Design review of a minibinder against a DUF6362 domain-containing protein

The target was the DUF6362 domain-containing protein of the Bathymodiolus platifrons methanotrophic gill symbiont.

Target sequence: MSWTEKMVAERFEACVKTLRKLPAVRMGGYVSAWPDIVYTPKEINRQEPKPIRFTALPDEITRMEETLTWIHWVNEAERHLIWLRAYRVPWRVVARKTGVPRTSAQRYWEEALRKIARCLEAERNAA

Starting binder: MKSEEFRKFKRYLLEDLIFLIGLFIEDIEEGENSSESEEIVEFFRKVYKRVLKRYQKILEAKQ

Folding the sequences together gives this model.
């Protein structure tokens, strides 16, 4: 399956979602969010071995880190558009924040995703 | 050559993570308090270090 604009966009969106999961670490009871946090109740004598708090999964962290390396293929303005849309900022707000008209912002965003997809395909096909 | 590419990536990554921190903090301030902001910054520092290490390995593999 070839890399598409949609797949790239989905990976950046997943990247933001994973980043939001990781700040669940509390200062007073600090437990590293890298890679996982497993919280086990003590002495419960139940069928279930232990309850697990939701944390970012190792695969989600790996994908996030991989996606973050892709930023070197596009410029700052393109990266801002990518991050705003990955955070699901509405196009109306994107235009306000960037100073770029909505239709232009959408076009530049699609072009940036296409550029990344082409770079990913080039790397996949290289020996 | 590769140190220049690594330095450029380091700058881009820092810029983007700071940008994201701003978005997360803006979202929190609309509905939460500032103590969560400090946790986000601390966490993004860890992300920064891990991604730099990964990119360095990618550059070394391109030999």

All structures and effects on binding described here were computed, not measured.

The first candidate combined p.Phe19Trp and p.Asp27Glu in the binder's first helix with p.Arg50Lys in its second. Phe19 had rested on target His80, Trp83 and Leu84, Asp27 had engaged target Arg20 and Tyr87, and Arg50 had paired with target Glu65. The binder was predicted to grip far more loosely than the incumbent, the starting design. It docked differently: the new tryptophan missed target Trp83, Glu27 turned to target Tyr39, Arg96 and Lys97, and Lys50 had no stable partner. The larger ring may have fitted poorly, but no change was isolated.

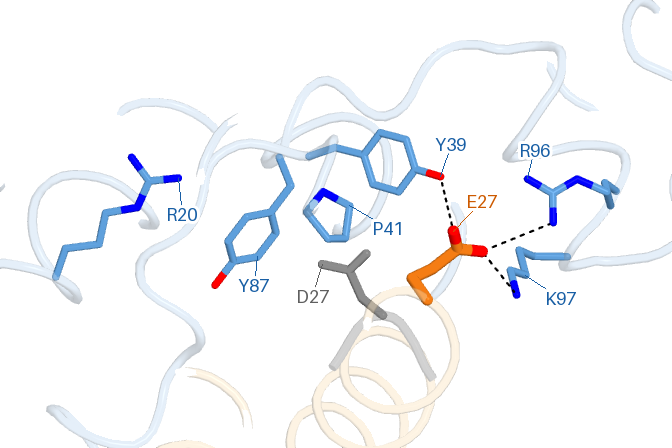
The p.Asp27Glu change (old side chain gray, new orange) with target residues in blue, including Arg20, Tyr87, Arg96 and Lys97. Dashes in these pictures mark polar contacts in a single prediction; the text goes by what most predictions agree on, which may be fewer bonds.

Next came p.Asp27Leu, p.Ile40Leu and p.Val47Pro. Asp27 had formed a salt bridge with target Arg20, while in the second helix Ile40 had touched target Pro23, and Val47 target Leu19 and Met64. The variant was predicted to lose affinity. In a different pose, Leu27 lay against target Val93 and Lys97, and the other two lost their contacts. Leucine cannot form a salt bridge and proline disrupts helices, so either could have contributed.

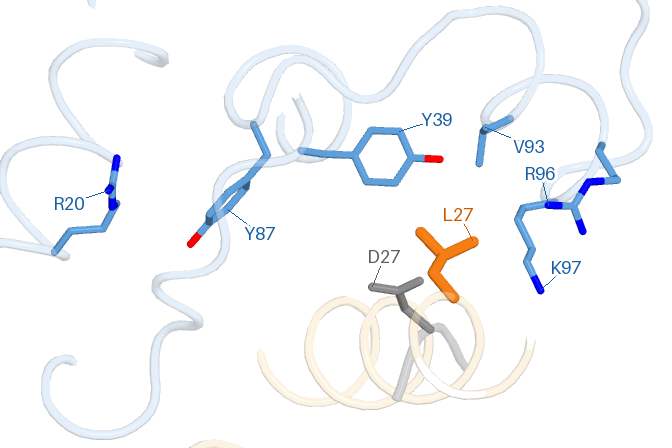
The p.Asp27Leu change with target Arg20, Tyr87, Val93 and Lys97.

With p.Phe24Tyr and p.Val51Tyr, each helix received a tyrosine. Phe24 had nestled among target Val16, Leu19, Arg20 and Tyr87, and Val51 against target Glu65 and Leu68. Against the incumbent, this candidate lost heavily on predicted affinity. No reliable binding arrangement emerged, so crowding by the added hydroxyl or the new ring remained only a guess.

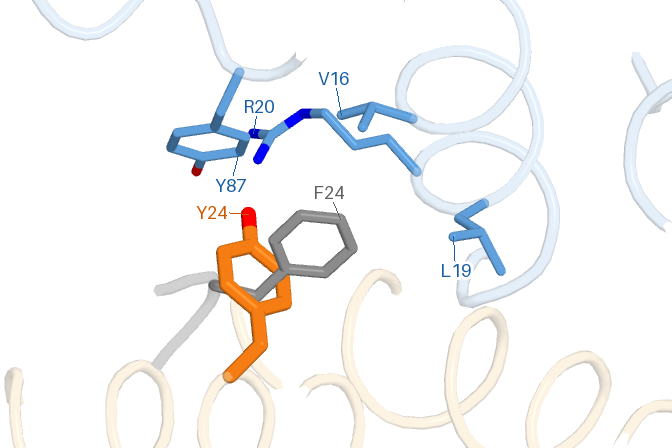
The p.Phe24Tyr change laid onto the earlier pose, with target Val16, Leu19, Arg20 and Tyr87.

Another candidate paired p.Val51Tyr with p.Glu26Arg, which reversed a charge that had complemented target Lys97. Predicted binding was diminished. Arg26 sat near the like charge of that lysine, and Tyr51 reached target Trp34 and the backbone of Pro35. The binder shifted, pulling its Phe44 and Val47 off target Leu19. Repulsion and excess bulk were both plausible causes.

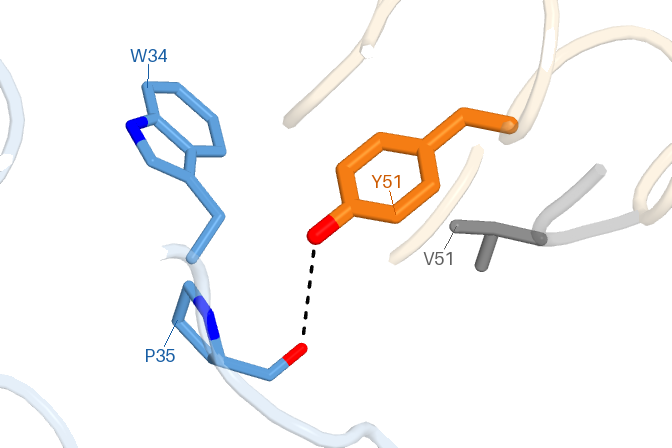
The p.Val51Tyr change with target Trp34 and Pro35, the old binder laid onto the new pose.

The changes p.Leu20Trp, p.Val47Lys and p.Arg50Met replaced a first-helix leucine touching target Trp83, the valine against target Leu19 and Met64, and the partner of target Glu65. The binder was expected to hold on far more loosely than the incumbent. It could not be placed with confidence. Added bulk, a charge on a hydrophobic patch and a missing salt bridge might each have hurt.

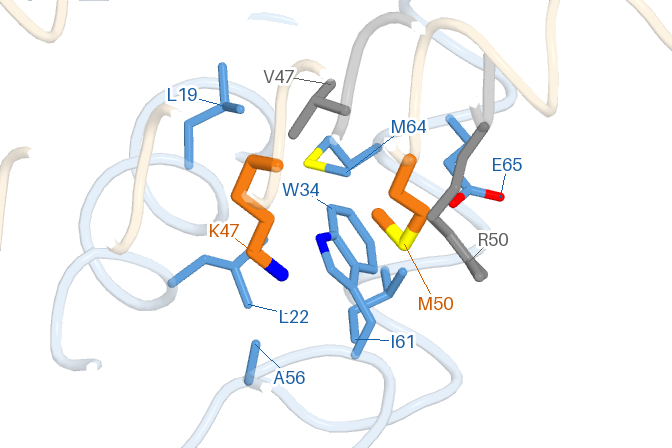
The p.Val47Lys and p.Arg50Met changes laid onto the earlier pose, with target Leu19, Met64 and Glu65.

The pair p.Leu14Ala, in the first helix, and p.Glu29Gly, in the loop, altered residues with no lasting target contact. The variant gained predicted affinity and became the incumbent. Neither new residue reached the target, so contacts did not explain the gain. Glycine may have eased the turn between the helices.

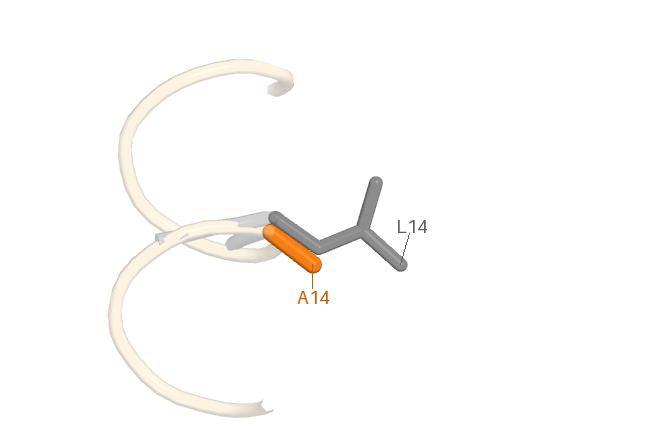
The p.Leu14Ala change, with no target residue close enough to draw.

In the second helix, p.Glu38Asp and p.Val41Tyr also replaced residues clear of the target. This candidate tied with the incumbent on predicted affinity and was not kept. Both positions stayed outside the interface, which probably explained their tolerance, although binder Arg54 lost a salt bridge to target Glu65.

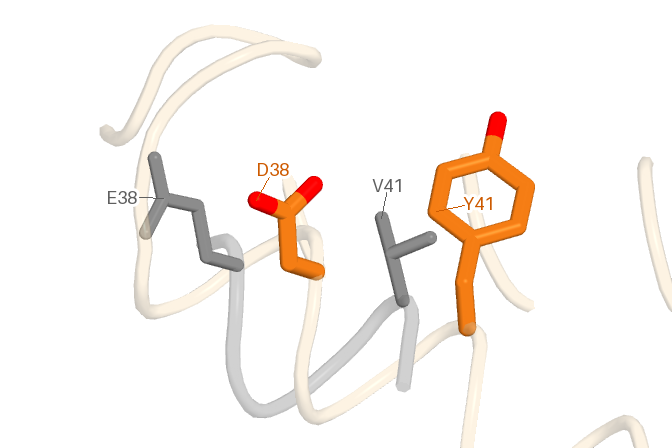
The p.Glu38Asp and p.Val41Tyr changes, with no target residue close enough to draw.

The first helix then received p.Glu5Thr, p.Lys8Gln and p.Phe19Val. Glu5 and Lys8 had only grazed target His72, whereas Phe19 had spanned target His80, Trp83 and Leu84. Modelled binding was diminished. The pose shifted, Thr5 and Gln8 touched nothing consistently, and Val19 retained only target His80. Valine was probably too small to cover the patch, though it was not tested alone.

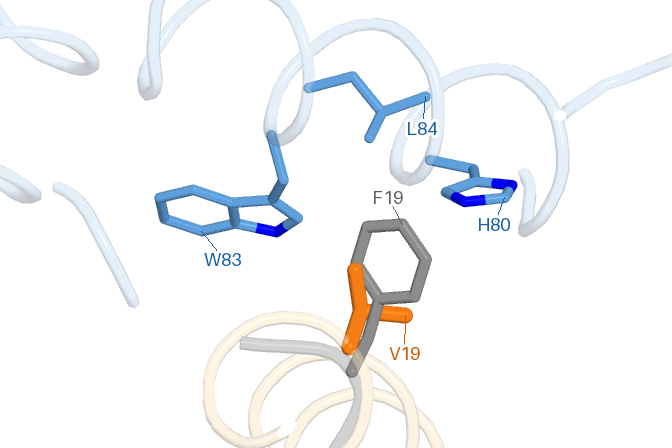
The p.Phe19Val change with target His80, Trp83 and Leu84.

The same helix was altered by p.Glu5Asn, p.Phe19Tyr and p.Leu23Ile, the last replacing a leucine that lay on target Tyr87. The predicted grip was far looser than the incumbent's. In a different pose, Asn5 still brushed target His72, Tyr19 kept only target His80, and Ile23 moved to target Lys97. Every replacement of Phe19 had lost target Trp83, suggesting a need for phenylalanine's particular size and nonpolar ring, although other changes always accompanied it.

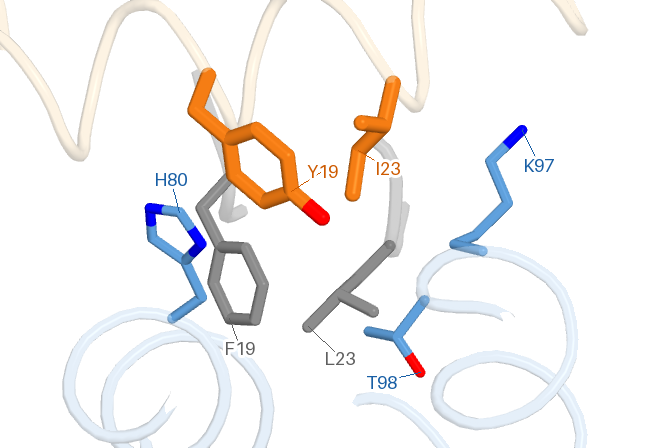
The p.Phe19Tyr and p.Leu23Ile changes with target His80, Lys97 and Thr98, the old binder laid onto the new pose.

The following candidate carried p.Glu39Thr, p.Glu42Ser and p.Phe43Val in the second helix. Neither glutamate had a steady partner, while Phe43 had leaned on target Leu19 and Leu22. The variant was predicted to gain affinity and became the incumbent. Thr39 skimmed target Pro23, Ser42 stayed free, and Val43 kept only target Leu22. The contacts offered no clear reason, though a smaller side chain at 43 may have let the helix settle more comfortably.

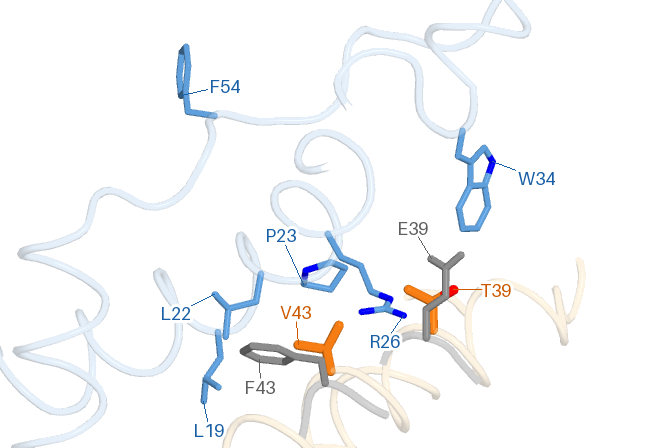
The p.Phe43Val and p.Glu39Thr changes with target Leu19, Leu22 and Pro23.

The set p.Phe24Val, p.Asp27Trp and p.Phe44Val removed two rings that had touched target Leu19, along with the acid facing target Arg20 and Tyr87. It lost to the incumbent on predicted affinity. The binder slid, bringing both valines to target Trp34 and the tryptophan to target Val38. These hydrophobic contacts apparently could not replace the original packing and salt bridge.

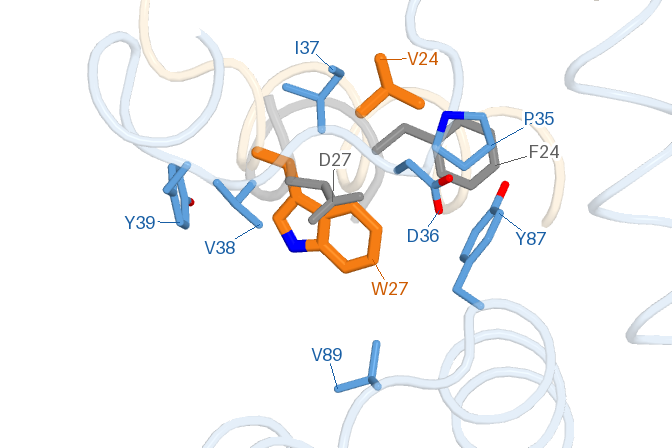
The p.Asp27Trp and p.Phe24Val changes with target Pro35, Val38 and Tyr87.

Next, p.Phe24Asp put an acid in place of the ring among target Val16, Leu19, Arg20 and Tyr87, while p.Arg45Ala changed a second-helix residue away from the target. Predicted binding was diminished. Ala45 remained free. In a shifted pose, Asp24 paired with target Arg20 and hydrogen-bonded to target Tyr87, which binder Asp27 no longer touched. Position 24 lost target Val16 and Leu19, so the new polar bonds probably failed to repay the missing hydrophobic packing.

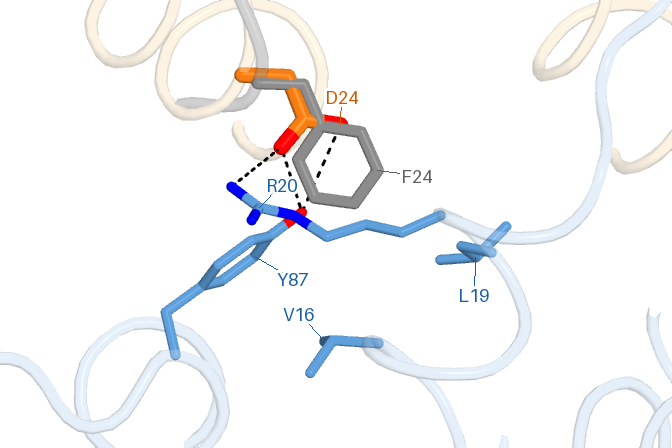
The p.Phe24Asp change with target Val16, Leu19, Arg20 and Tyr87.

A further candidate combined p.Tyr12Ile, p.Asp27Glu and p.Thr39His. Tyr12, in the first helix, had contacted target Ile71, His72 and Arg79, Asp27 had held target Arg20 and Tyr87, and Thr39 had just reached target Pro23. The binder was predicted to grip more tightly and became the incumbent. Ile12 and Glu27 kept their predecessors' partners, and His39 settled against target Pro23. Binder Leu23 gained a backbone hydrogen bond to target Tyr87, although binder Phe9 lost target Leu68 and Ile71. Fuller packing at 39 and a longer acid at 27 may have helped. Since p.Asp27Glu had also appeared in the first candidate, that predicted loss probably owed more to its companions.

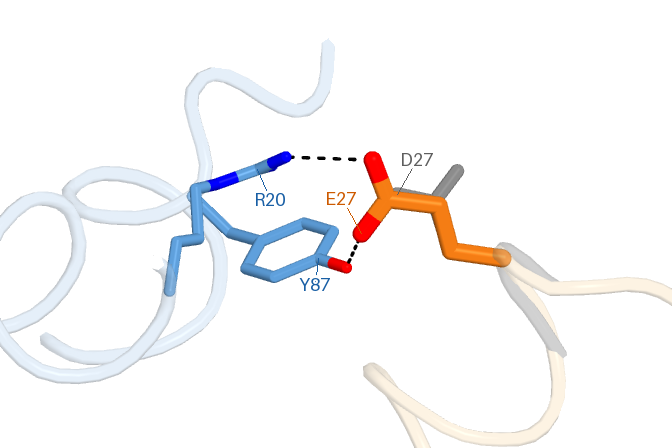
The p.Asp27Glu change with target Arg20 and Tyr87.

The changes p.Leu20Met, p.Phe44Ala and p.Lys49Glu replaced residues touching target Trp83, target Leu19 and nothing, respectively. The variant kept about the incumbent's predicted affinity and was not adopted. Ala44 and Glu49 made no stable contact, but Met20 extended to target Leu19 and Tyr87 while retaining Trp83. Its reach may have offset the missing ring and several contacts lost elsewhere.

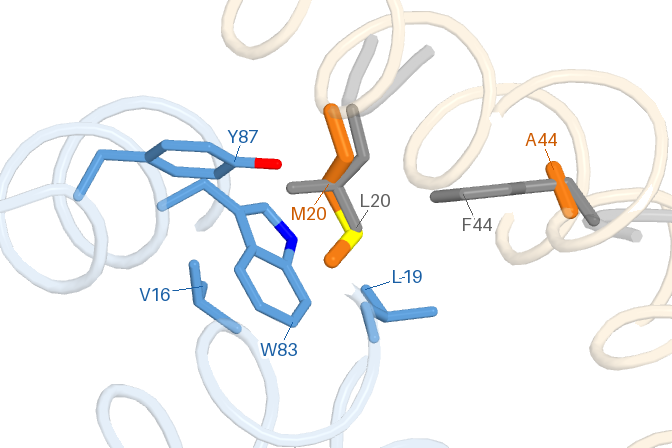
The p.Leu20Met and p.Phe44Ala changes with target Val16, Leu19, Trp83 and Tyr87.

The second-helix changes p.Ser35Glu, p.Val41Tyr and p.Lys49Glu all fell at positions without steady target partners. The candidate tied on predicted affinity, and the incumbent stayed. Binder Leu13 lost target Leu68, but none of the new side chains engaged the target, so the added negative charge probably had little to act on.

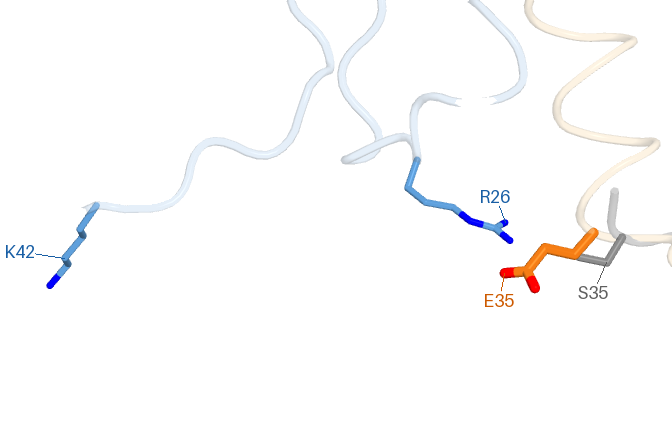
The p.Ser35Glu change with target Arg26 and Lys42.

With p.Glu15Asp and p.Arg54Tyr, two charged contacts were altered. Glu15, in the first helix, had paired with target Arg79 near target Glu76. Arg54, in the second, had lain along target Glu65, Glu66 and Thr69, forming a salt bridge with the first. Predicted binding was roughly preserved, and the incumbent remained. The pose shifted and both bridges disappeared, but Tyr54 covered the same residues and binder Tyr55 picked up target Thr69. Packing may have compensated, or these bridges may have contributed little.

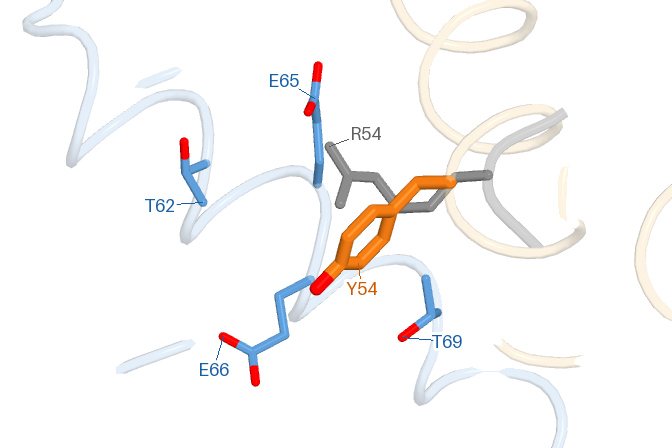
The p.Arg54Tyr change with target Thr62, Glu65, Glu66 and Thr69.

Another candidate joined p.Ser35Glu and p.Lys46Asp, both clear of the target, with p.Tyr55Phe, at a second-helix residue that had touched and hydrogen-bonded to target His72. The binder was expected to grip about as tightly as the incumbent, which was retained. The acids found no partners, and Phe55 still lay against the histidine, suggesting that the ring mattered more than its hydroxyl.

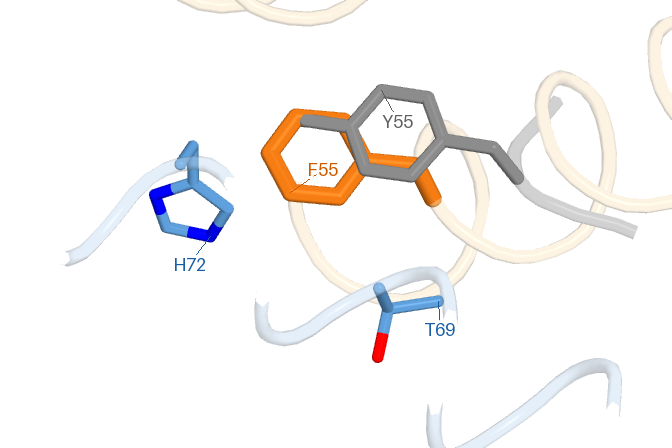
The p.Tyr55Phe change with target Thr69 and His72.

The best design overall carried p.Tyr12Ile, p.Leu14Ala, p.Asp27Glu, p.Glu29Gly, p.Glu39His (by way of threonine), p.Glu42Ser and p.Phe43Val. It was predicted to bind far better than the starting design, with a confidently modelled interface.

Final binder: MKSEEFRKFKRILAEDLIFLIGLFIEEIGEGENSSESEHIVSVFRKVYKRVLKRYQKILEAKQ

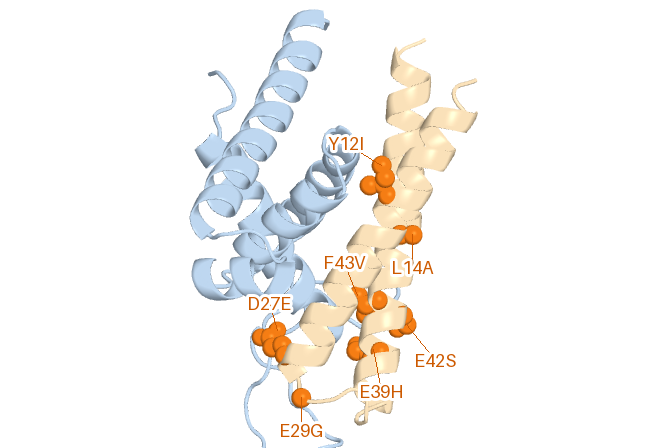
The final complex, with the target pale blue, the binder pale orange and side chains that differ from the start as orange spheres.

Although changes always came in groups, the predictions favored a consistent interface. The first helix carried phenylalanine at 19 against target His80, Trp83 and Leu84, and at 24 against target Val16, Leu19, Arg20 and Tyr87, supported by aliphatic residues at 12, 13, 20 and 23. Acids at 26 and 27 complemented target Lys97 and Arg20, while binder Asp16, never varied, engaged target Arg79 and Trp83. In the second helix, the predictions favored histidine at 39 on target Pro23, compact hydrophobic residues at 43, 47 and 51, and arginine at 50 facing target Glu65, with some freedom at 44, 54 and 55. They argued against replacing Phe19 or Phe24, removing the acids at 26 or 27, placing proline or a charge at 47, and enlarging 51 to tyrosine.